Client: The target is a DUF3019 domain-containing protein from Gammaproteobacteria.

Target sequence: MKNKYQFIFSIFLLSILQASIAAGQDHKGSITLSLKPKECVVFKEGDKCYASVKVKWSASESNAICLFRNPGGVKLECWSGVSDGRFSEDLVMEEPVDYYLANAGDSEILIKQTLTLSWVYEKSSRPEQTWRIF

Starting nanobody, the binder: QVQLQESGGGLVQPGGSLRLSCAASGTTFSGNQLGWYRQAPGKERELVASIAARDITKYAESVEGRFTISRDNVKNTLYLQMNSLKPEDTAMYYCRDFFTESWGQGTQVTVSS

Predicted starting complex, target first:
Amino acid sequence: MKNKYQFIFSIFLLSILQASIAAGQDHKGSITLSLKPKECVVFKEGDKCYASVKVKWSASESNAICLFRNPGGVKLECWSGVSDGRFSEDLVMEEPVDYYLANAGDSEILIKQTLTLSWVYEKSSRPEQTWRIF
Amino acid sequence: QVQLQESGGGLVQPGGSLRLSCAASGTTFSGNQLGWYRQAPGKERELVASIAARDITKYAESVEGRFTISRDNVKNTLYLQMNSLKPEDTAMYYCRDFFTESWGQGTQVTVSS
Repeated sequence: MKNKYQFIFSIFLLSILQASIAAGQDHKGSITLSLKPKECVVFKEGDKCYASVKVKWSASESNAICLFRNPGGVKLECWSGVSDGRFSEDLVMEEPVDYYLANAGDSEILIKQTLTLSWVYEKSSRPEQTWRIF
Repeated sequence: QVQLQESGGGLVQPGGSLRLSCAASGTTFSGNQLGWYRQAPGKERELVASIAARDITKYAESVEGRFTISRDNVKNTLYLQMNSLKPEDTAMYYCRDFFTESWGQGTQVTVSS
């Protein structure tokens, strides 16, 4: 009878440990970051792209968070005591731009979205000429 | 529901003019990046003209000086004025709203003598 009680006790302890670990891992909040537009298009590489950007976020928990933009680590807006927020700006961009949320206290990055920059034509130098075509 | 509807296409002689319109519903064009694309038979769809925030306009080299993109934010309508039309401008022309990622259904432009 000793081995049955020890075995049952060991299984019970393992089950409690697994549930505790799973609950702790799954309790971390979810967060979303929505970015519109997702792309800004120009004709040639190196051209400036002009975008009206709208950012929305939501989270399952309310924390003190701030929105930032790279390059430059520009702080755009902060919130506390809320579980969602919105931000808008007009942007002139020459490279892809990252929008990210970070904790206000420790600056831990929570989520990031990229506004991409796309070109229709490859960057061109001088047009090639075909003198040999007669 | 975002809907874009092009109009103003048709048959025109070389050197003629057409004005395309793209009316929007379910969105506002103000501040959005918008574009006109075209697709000729057997070719890929290509960007012809774009208008961005603050009405900054850009054009493909093949149409610069002949085409003018504009918008009327009161009428929520995008325009393409096409002058000095050439046979190589023959294509289906499409309106694009980059903010909503929406396309119109297209309007045919045919330049033929």

All structures and binding outcomes discussed here come from a structure prediction model, not from measurement.

Client: Counting residues sequentially along the nanobody, the first candidate is p.Phe98Glu, in CDR3. It swaps a large aromatic side chain for a negatively charged one. How does it compare with the starting design, our first baseline?

Consultant: Predicted binding is weaker, so the baseline keeps Phe98. The model can't place either version reliably against the target, so there is no trustworthy contact for residue 98 before or after the edit. The chemistry changes drastically, from greasy and aromatic to charged, but the structures don't show why that costs anything.

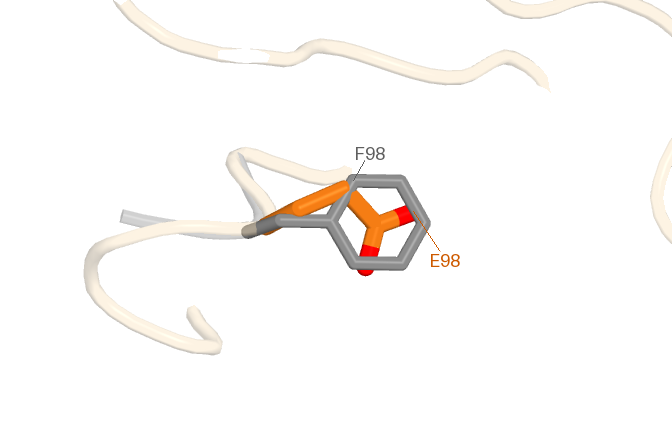
The p.Phe98Glu edit in close-up, with the old side chain gray, the new one orange and the old binder laid onto the new pose; target residues would be blue, but none is close enough to be drawn. Here and below, any dashes link polar atoms that lie close in one sampled model; the discussion ignores those that don't recur across predictions.

Client: Next door in CDR3, the second candidate is p.Phe99Trp. This one stays aromatic but gets bulkier. Does the extra surface help?

Consultant: No, predicted binding is weaker with Trp99, and Phe99 stays in the baseline. The placement of the nanobody remains uncertain with either residue, so no contact can be credited or blamed. All that can be said is that a larger ring at position 99 brings no predicted gain.

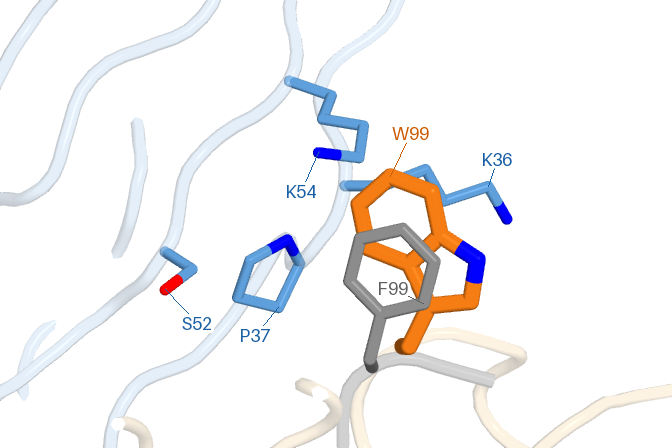
Close-up of p.Phe99Trp, with target residues Lys36, Pro37, Ser52 and Lys54 drawn.

Client: Moving to CDR2, the edit is p.Ile56Leu. Both side chains are aliphatic and of equal size; only the branching differs. Is that too subtle to matter?

Consultant: The model does register it: predicted binding is weaker, and the baseline holds on to Ile56. Ile branches right beside the backbone and Leu one carbon further out, so the two fill space differently. Whether that shape matters here can't be read from the structures, because neither version has a dependable pose.

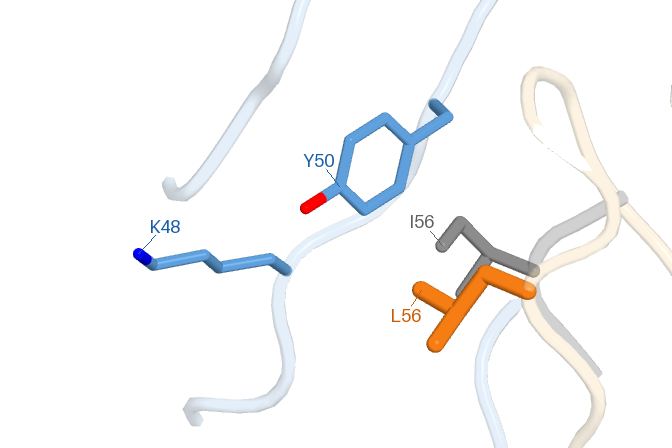
Close-up of p.Ile56Leu, with target residues Lys48 and Tyr50 drawn.

Client: Also in CDR2, p.Ser50Ala removes a hydroxyl and leaves a small, nonpolar side chain. What happens?

Consultant: Weaker predicted binding again, so Ser50 remains. Ala can't hydrogen-bond through its side chain as Ser can, but no reliable contact is seen for either residue. The loss is therefore unexplained.

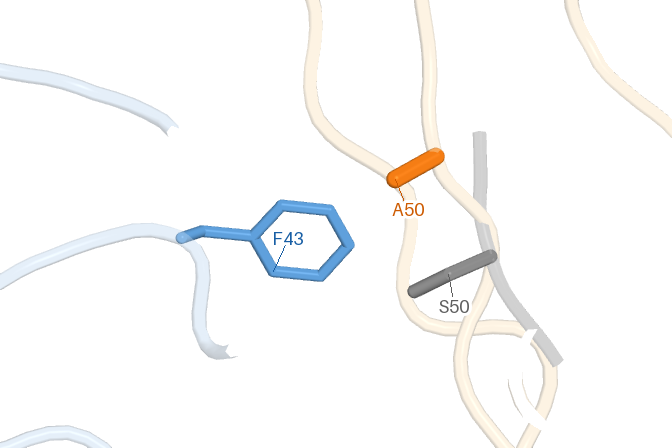
Close-up of p.Ser50Ala, with target residue Phe43 drawn.

Client: The next CDR2 edit, p.Arg54Glu, reverses a charge from positive to negative. How does the baseline compare?

Consultant: The baseline comes out ahead; with Glu54, predicted binding is weaker. Arg54 is kept. A charge reversal can turn attraction into repulsion, but with no settled pose on either side of the edit, no target partner can be named for Arg54.

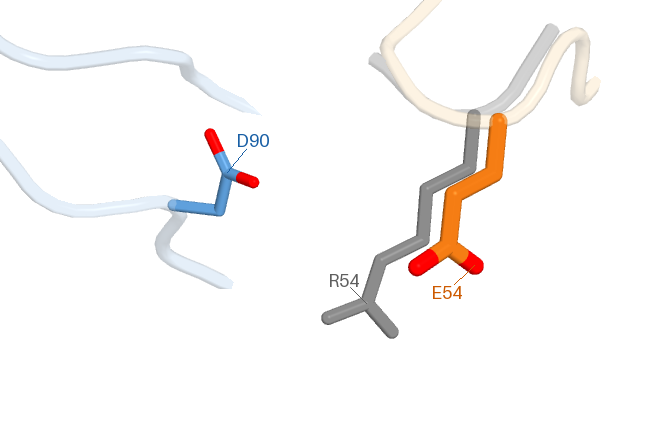
Close-up of p.Arg54Glu, with target residue Asp90 drawn.

Client: Turning to CDR1, p.Gln33Gly strips the side chain away altogether. Can the loop do without it?

Consultant: Not according to the prediction, which has binding weaker, and Gln33 stays. Gly removes everything the side chain could offer and also makes the backbone more flexible. Which of these matters is unclear, since the model has no firm placement for either version.

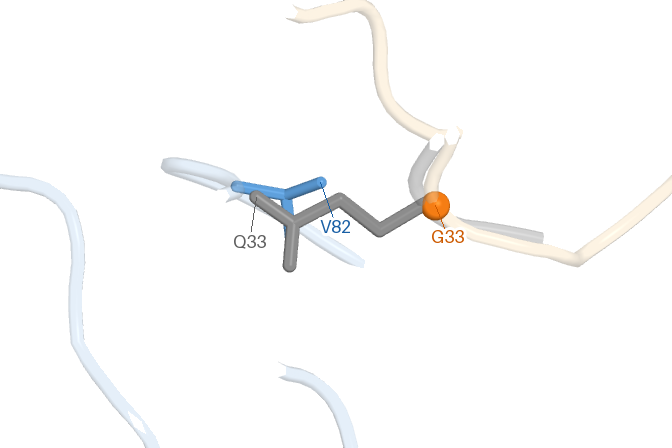
Close-up of p.Gln33Gly, with the old binder laid onto the new pose and target residue Val82 drawn.

Client: Then the opposite approach at the same position: p.Gln33Arg, which makes the side chain longer and positively charged. Does that do better?

Consultant: It also gives weaker predicted binding than the baseline, so Gln33 survives a second challenge. Neither removing the side chain nor adding length and charge helps. The contacts again offer no explanation, because the pose is still unreliable.

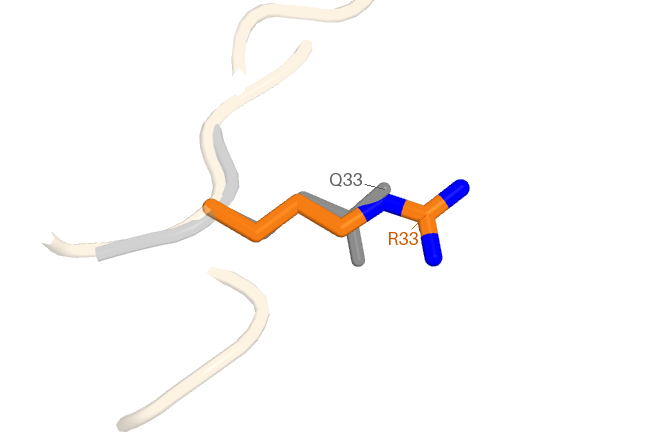
Close-up of p.Gln33Arg, with the old binder laid onto the new pose; no target residue is close enough to be drawn.

Client: Back to CDR3 and position 99, where Trp has already been tried. The edit is now p.Phe99Asn, from a big aromatic to a compact polar side chain. What does the model say?

Consultant: Predicted binding is stronger, and Asn99 enters the baseline. Phe99 had no dependable contact, whereas Asn99 is modelled resting against Pro37 of the target. A plausible inference is that a compact polar group suits this spot better than a large aromatic one, which would also fit the poor result with Trp.

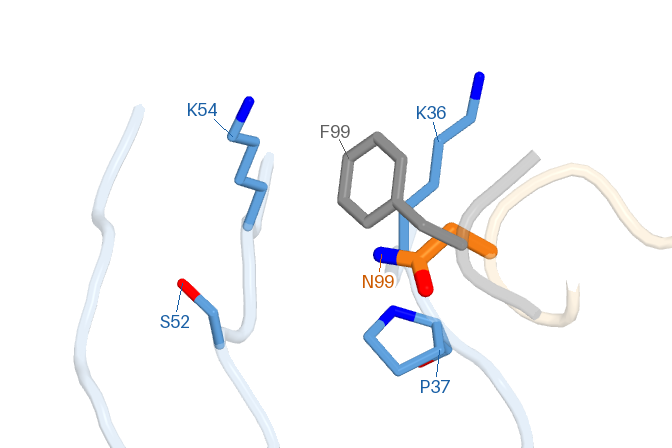
Close-up of p.Phe99Asn, with target residues Lys36, Pro37, Ser52 and Lys54 drawn.

Client: With Asn99 in place, the next candidate is p.Ala52Phe in CDR2. It replaces one of the smallest side chains with a large aromatic ring. Is there room for it?

Consultant: There appears to be, as predicted binding is much stronger. Phe52 joins the baseline. Ala52 touches only Tyr50 of the target, while Phe52 packs against Cys40, Val41, Val42 and Cys49. Nearby, the binder's Ala53 loses its contact with Ser52, a small price beside that gain. The likely reason is that a broad hydrophobic ring covers far more of this largely nonpolar surface than a methyl group can.

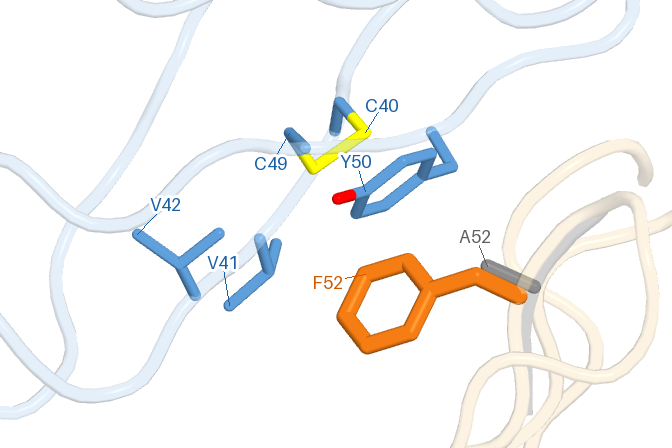
Close-up of p.Ala52Phe, with target residues Cys40, Val41, Val42, Cys49 and Tyr50 drawn.

Client: In CDR3, p.Glu101Tyr gives up a negative charge for an aromatic ring with a hydroxyl. Does the baseline need that charge?

Consultant: Predicted binding is about the same, so the edit isn't adopted and Glu101 stays. Glu101 forms a salt bridge with Lys38 of the target. Tyr101 loses it but packs against the neighboring Glu39, and Ala53 of the binder regains its contact with Ser52. The new contacts probably offset the lost charge pair.

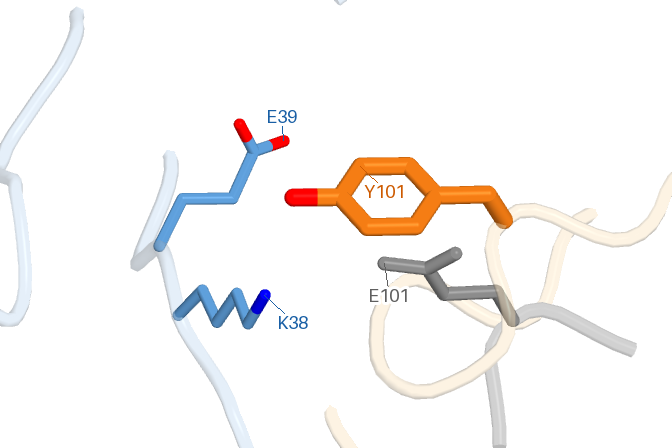
Close-up of p.Glu101Tyr, with target residues Lys38 and Glu39 drawn.

Client: At the end of CDR2, p.Tyr59Phe removes just one hydroxyl and keeps the ring. Is anything lost?

Consultant: Predicted binding is essentially unchanged, and the baseline keeps Tyr59. Both Tyr59 and Phe59 only graze Phe43 of the target, at the margin of the interface. The hydroxyl has no modelled partner there, which probably explains why its removal goes unnoticed.

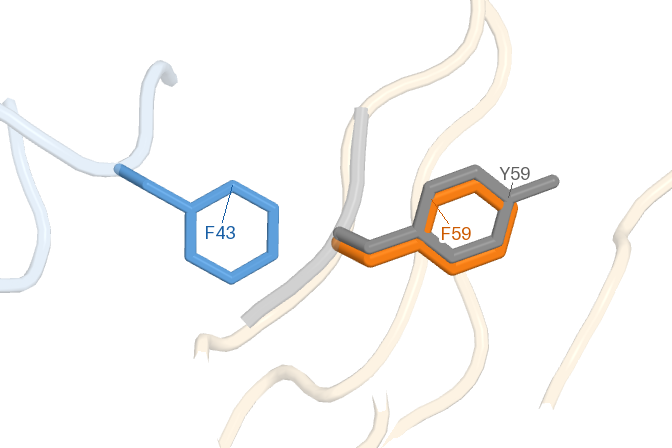
Close-up of p.Tyr59Phe, with target residue Phe43 drawn.

Client: Position 33 in CDR1 comes up again, this time as p.Gln33Ile. A polar side chain becomes a branched hydrophobic one. How does that turn out?

Consultant: Predicted binding is stronger, and Ile33 is carried forward. In the baseline, the side chain of Gln33 hydrogen-bonds to the backbone of the target's Val41. Ile33 can't do that, but it packs against Cys40 and Ala51 instead. Phe52 of the binder also loses its contact with Val41. The inference is that hydrophobic packing is worth more here than the single hydrogen bond, which is consistent with the weaker results for Gly, with no side chain, and Arg, with a charged one.

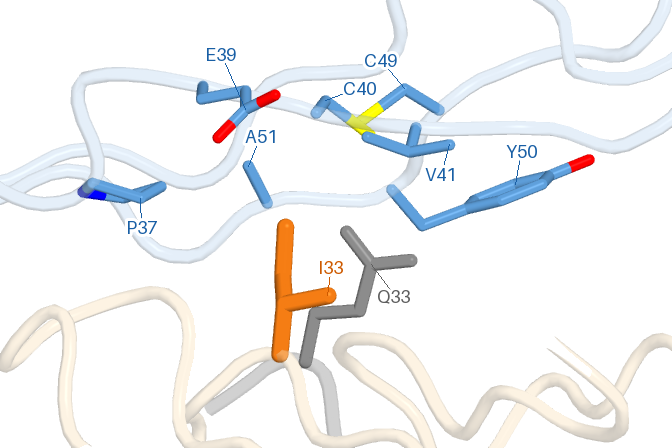
Close-up of p.Gln33Ile, with target residues Pro37, Glu39, Cys40, Val41, Cys49, Tyr50 and Ala51 drawn.

Client: If hydrophobic bulk helps at 33, consider p.Ala53Ile in CDR2, another move from small to larger and greasier. Is the effect similar?

Consultant: This time predicted binding is about level with the baseline, so Ala53 remains. Ala53 shares a backbone-to-backbone hydrogen bond with the target's Tyr50 and packs on Tyr50 and Ala51. Ile53 preserves all of that and also reaches Ser52 and Asp90. Those two are polar and charged, so a greasy side chain probably gains little by touching them.

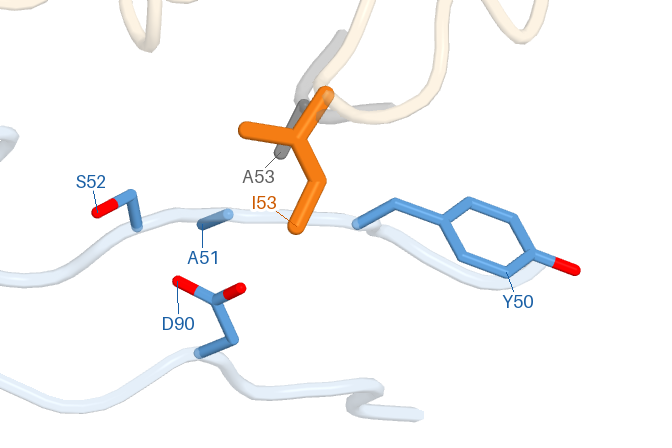
Close-up of p.Ala53Ile, with target residues Tyr50, Ala51, Ser52 and Asp90 drawn.

Client: Position 99 returns with p.Asn99Leu. Leu is close to Asn in size but hydrophobic. Would it pack better against a proline?

Consultant: Far from it: predicted binding is much weaker, and Asn99 stays. Its contact with Pro37 is lost, and the model no longer finds a dependable placement for the nanobody. Because Leu and Asn are similar in size, polarity looks like the more probable reason for the preference, and Phe and Trp, also hydrophobic, fare worse than Asn as well.

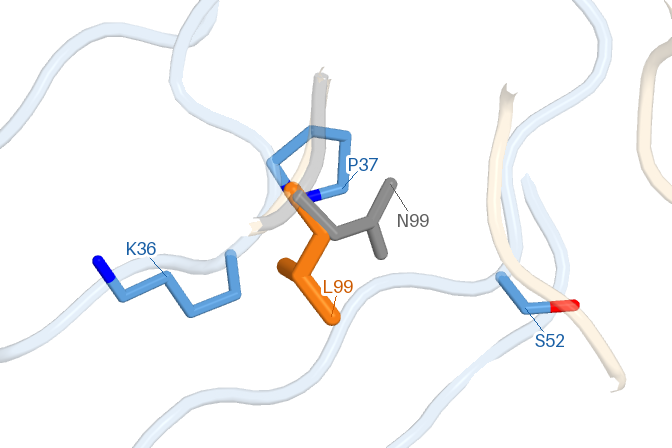
Close-up of p.Asn99Leu, with the variant laid onto the earlier design's pose and target residues Lys36, Pro37 and Ser52 drawn.

Client: For CDR2, p.Phe52Leu keeps position 52 hydrophobic but gives up the aromatic ring. Is greasiness enough?

Consultant: It isn't, in the model's view; predicted binding is much weaker, and the baseline retains Phe52. Phe52 packs against Cys40, Val42, Cys49 and Tyr50. Leu52 keeps only Cys49 and Tyr50. The smaller side chain probably can't span the same patch, just as Ala covered less of it before.

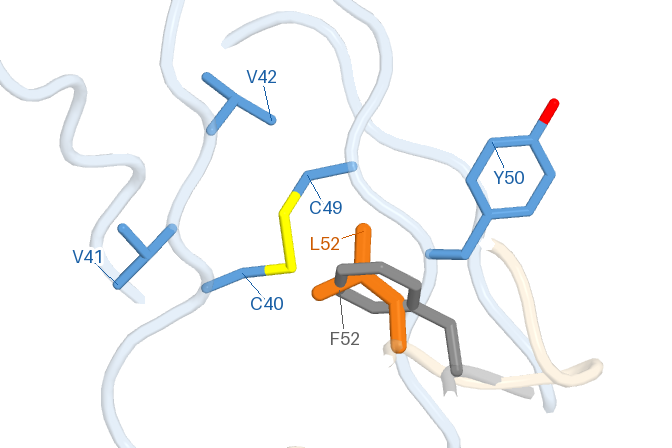
Close-up of p.Phe52Leu, with target residues Cys40, Val41, Val42, Cys49 and Tyr50 drawn.

Client: And p.Ile56Trp, also in CDR2, puts a very large aromatic at a position where Leu has already been tried. What does the bulk do?

Consultant: Predicted binding is much weaker, so Ile56 holds its place. In the baseline, Ile56 packs against Tyr50 of the target; with Trp56, no reliable pose remains. Trp is probably too bulky for the space, although size can't account for the earlier loss with Leu, so side-chain shape may count too.

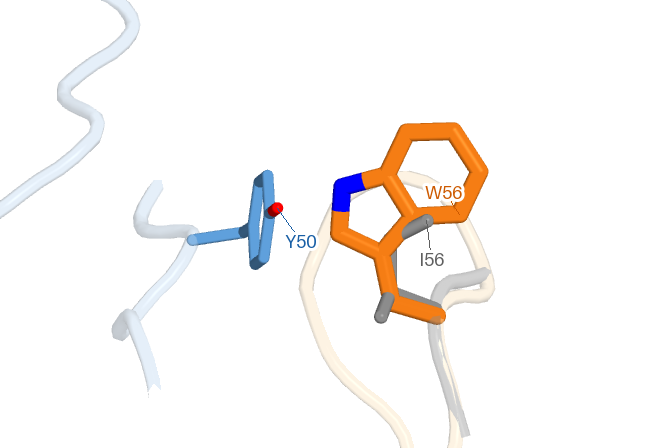
Close-up of p.Ile56Trp, with the variant laid onto the earlier design's pose and target residue Tyr50 drawn.

Client: Which design stands as the overall best?

Consultant: The best is the baseline carrying p.Phe99Asn, p.Ala52Phe and p.Gln33Ile. Its predicted binding is much stronger than the starting design's, and its modelled pose is now a confident one.

Final nanobody sequence: QVQLQESGGGLVQPGGSLRLSCAASGTTFSGNILGWYRQAPGKERELVASIFARDITKYAESVEGRFTISRDNVKNTLYLQMNSLKPEDTAMYYCRDFNTESWGQGTQVTVSS

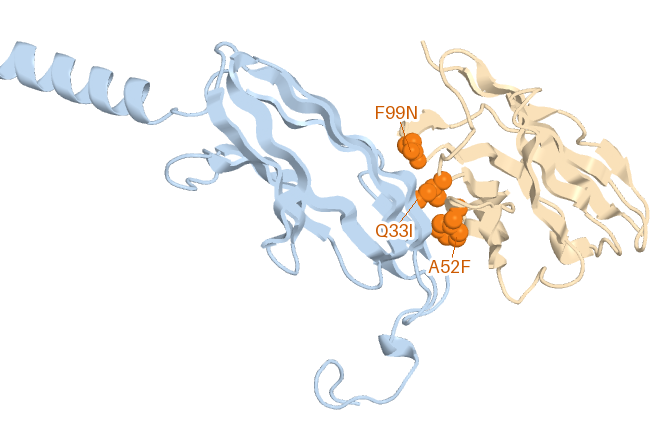
The whole final complex, with the target pale blue, the binder pale orange and the side chains that differ from the start shown as orange spheres.

Client: So what does this target want from a binder?

Consultant: Above all, the predictions favor hydrophobic side chains over the target's patch around Cys40, Val41, Val42, Cys49, Tyr50 and Ala51. Position 52 carries much of this and needs a broad aromatic: Phe does far better than Ala or Leu. Position 33 favors a branched aliphatic, with Ile ahead of Gln, and Gly and Arg falling behind Gln in the less certain early comparisons. Position 56 favors Ile over both Leu and Trp, so neither added bulk nor a change of shape is welcome there.

Position 99, beside Pro37, is the exception. It favors polar Asn, and Phe, Trp and Leu are all best avoided. At position 98, keep Phe, which packs on Val41 in the final model; Glu looks worse, though it was compared before there was a reliable pose.

The target's lysines offer charge pairing at the edges. Glu61 pairs with Lys44 but was never varied. Glu101 pairs with Lys38, yet Tyr does about as well, so that charge seems useful rather than essential. Positions 53 and 59 are tolerant: Ile matches Ala at 53, and Phe matches Tyr at 59. Leu47, Lys58 and Ala60 also make contacts, mostly around Phe43, but remain untested.

Ser50 and Arg54 are safer left alone, since Ala and Glu there weaken predicted binding, for reasons the contacts don't reveal. In short, the predictions favor filling the central patch with well-matched hydrophobic groups, keeping position 99 polar, and not assuming that more bulk or more contacts will mean stronger binding.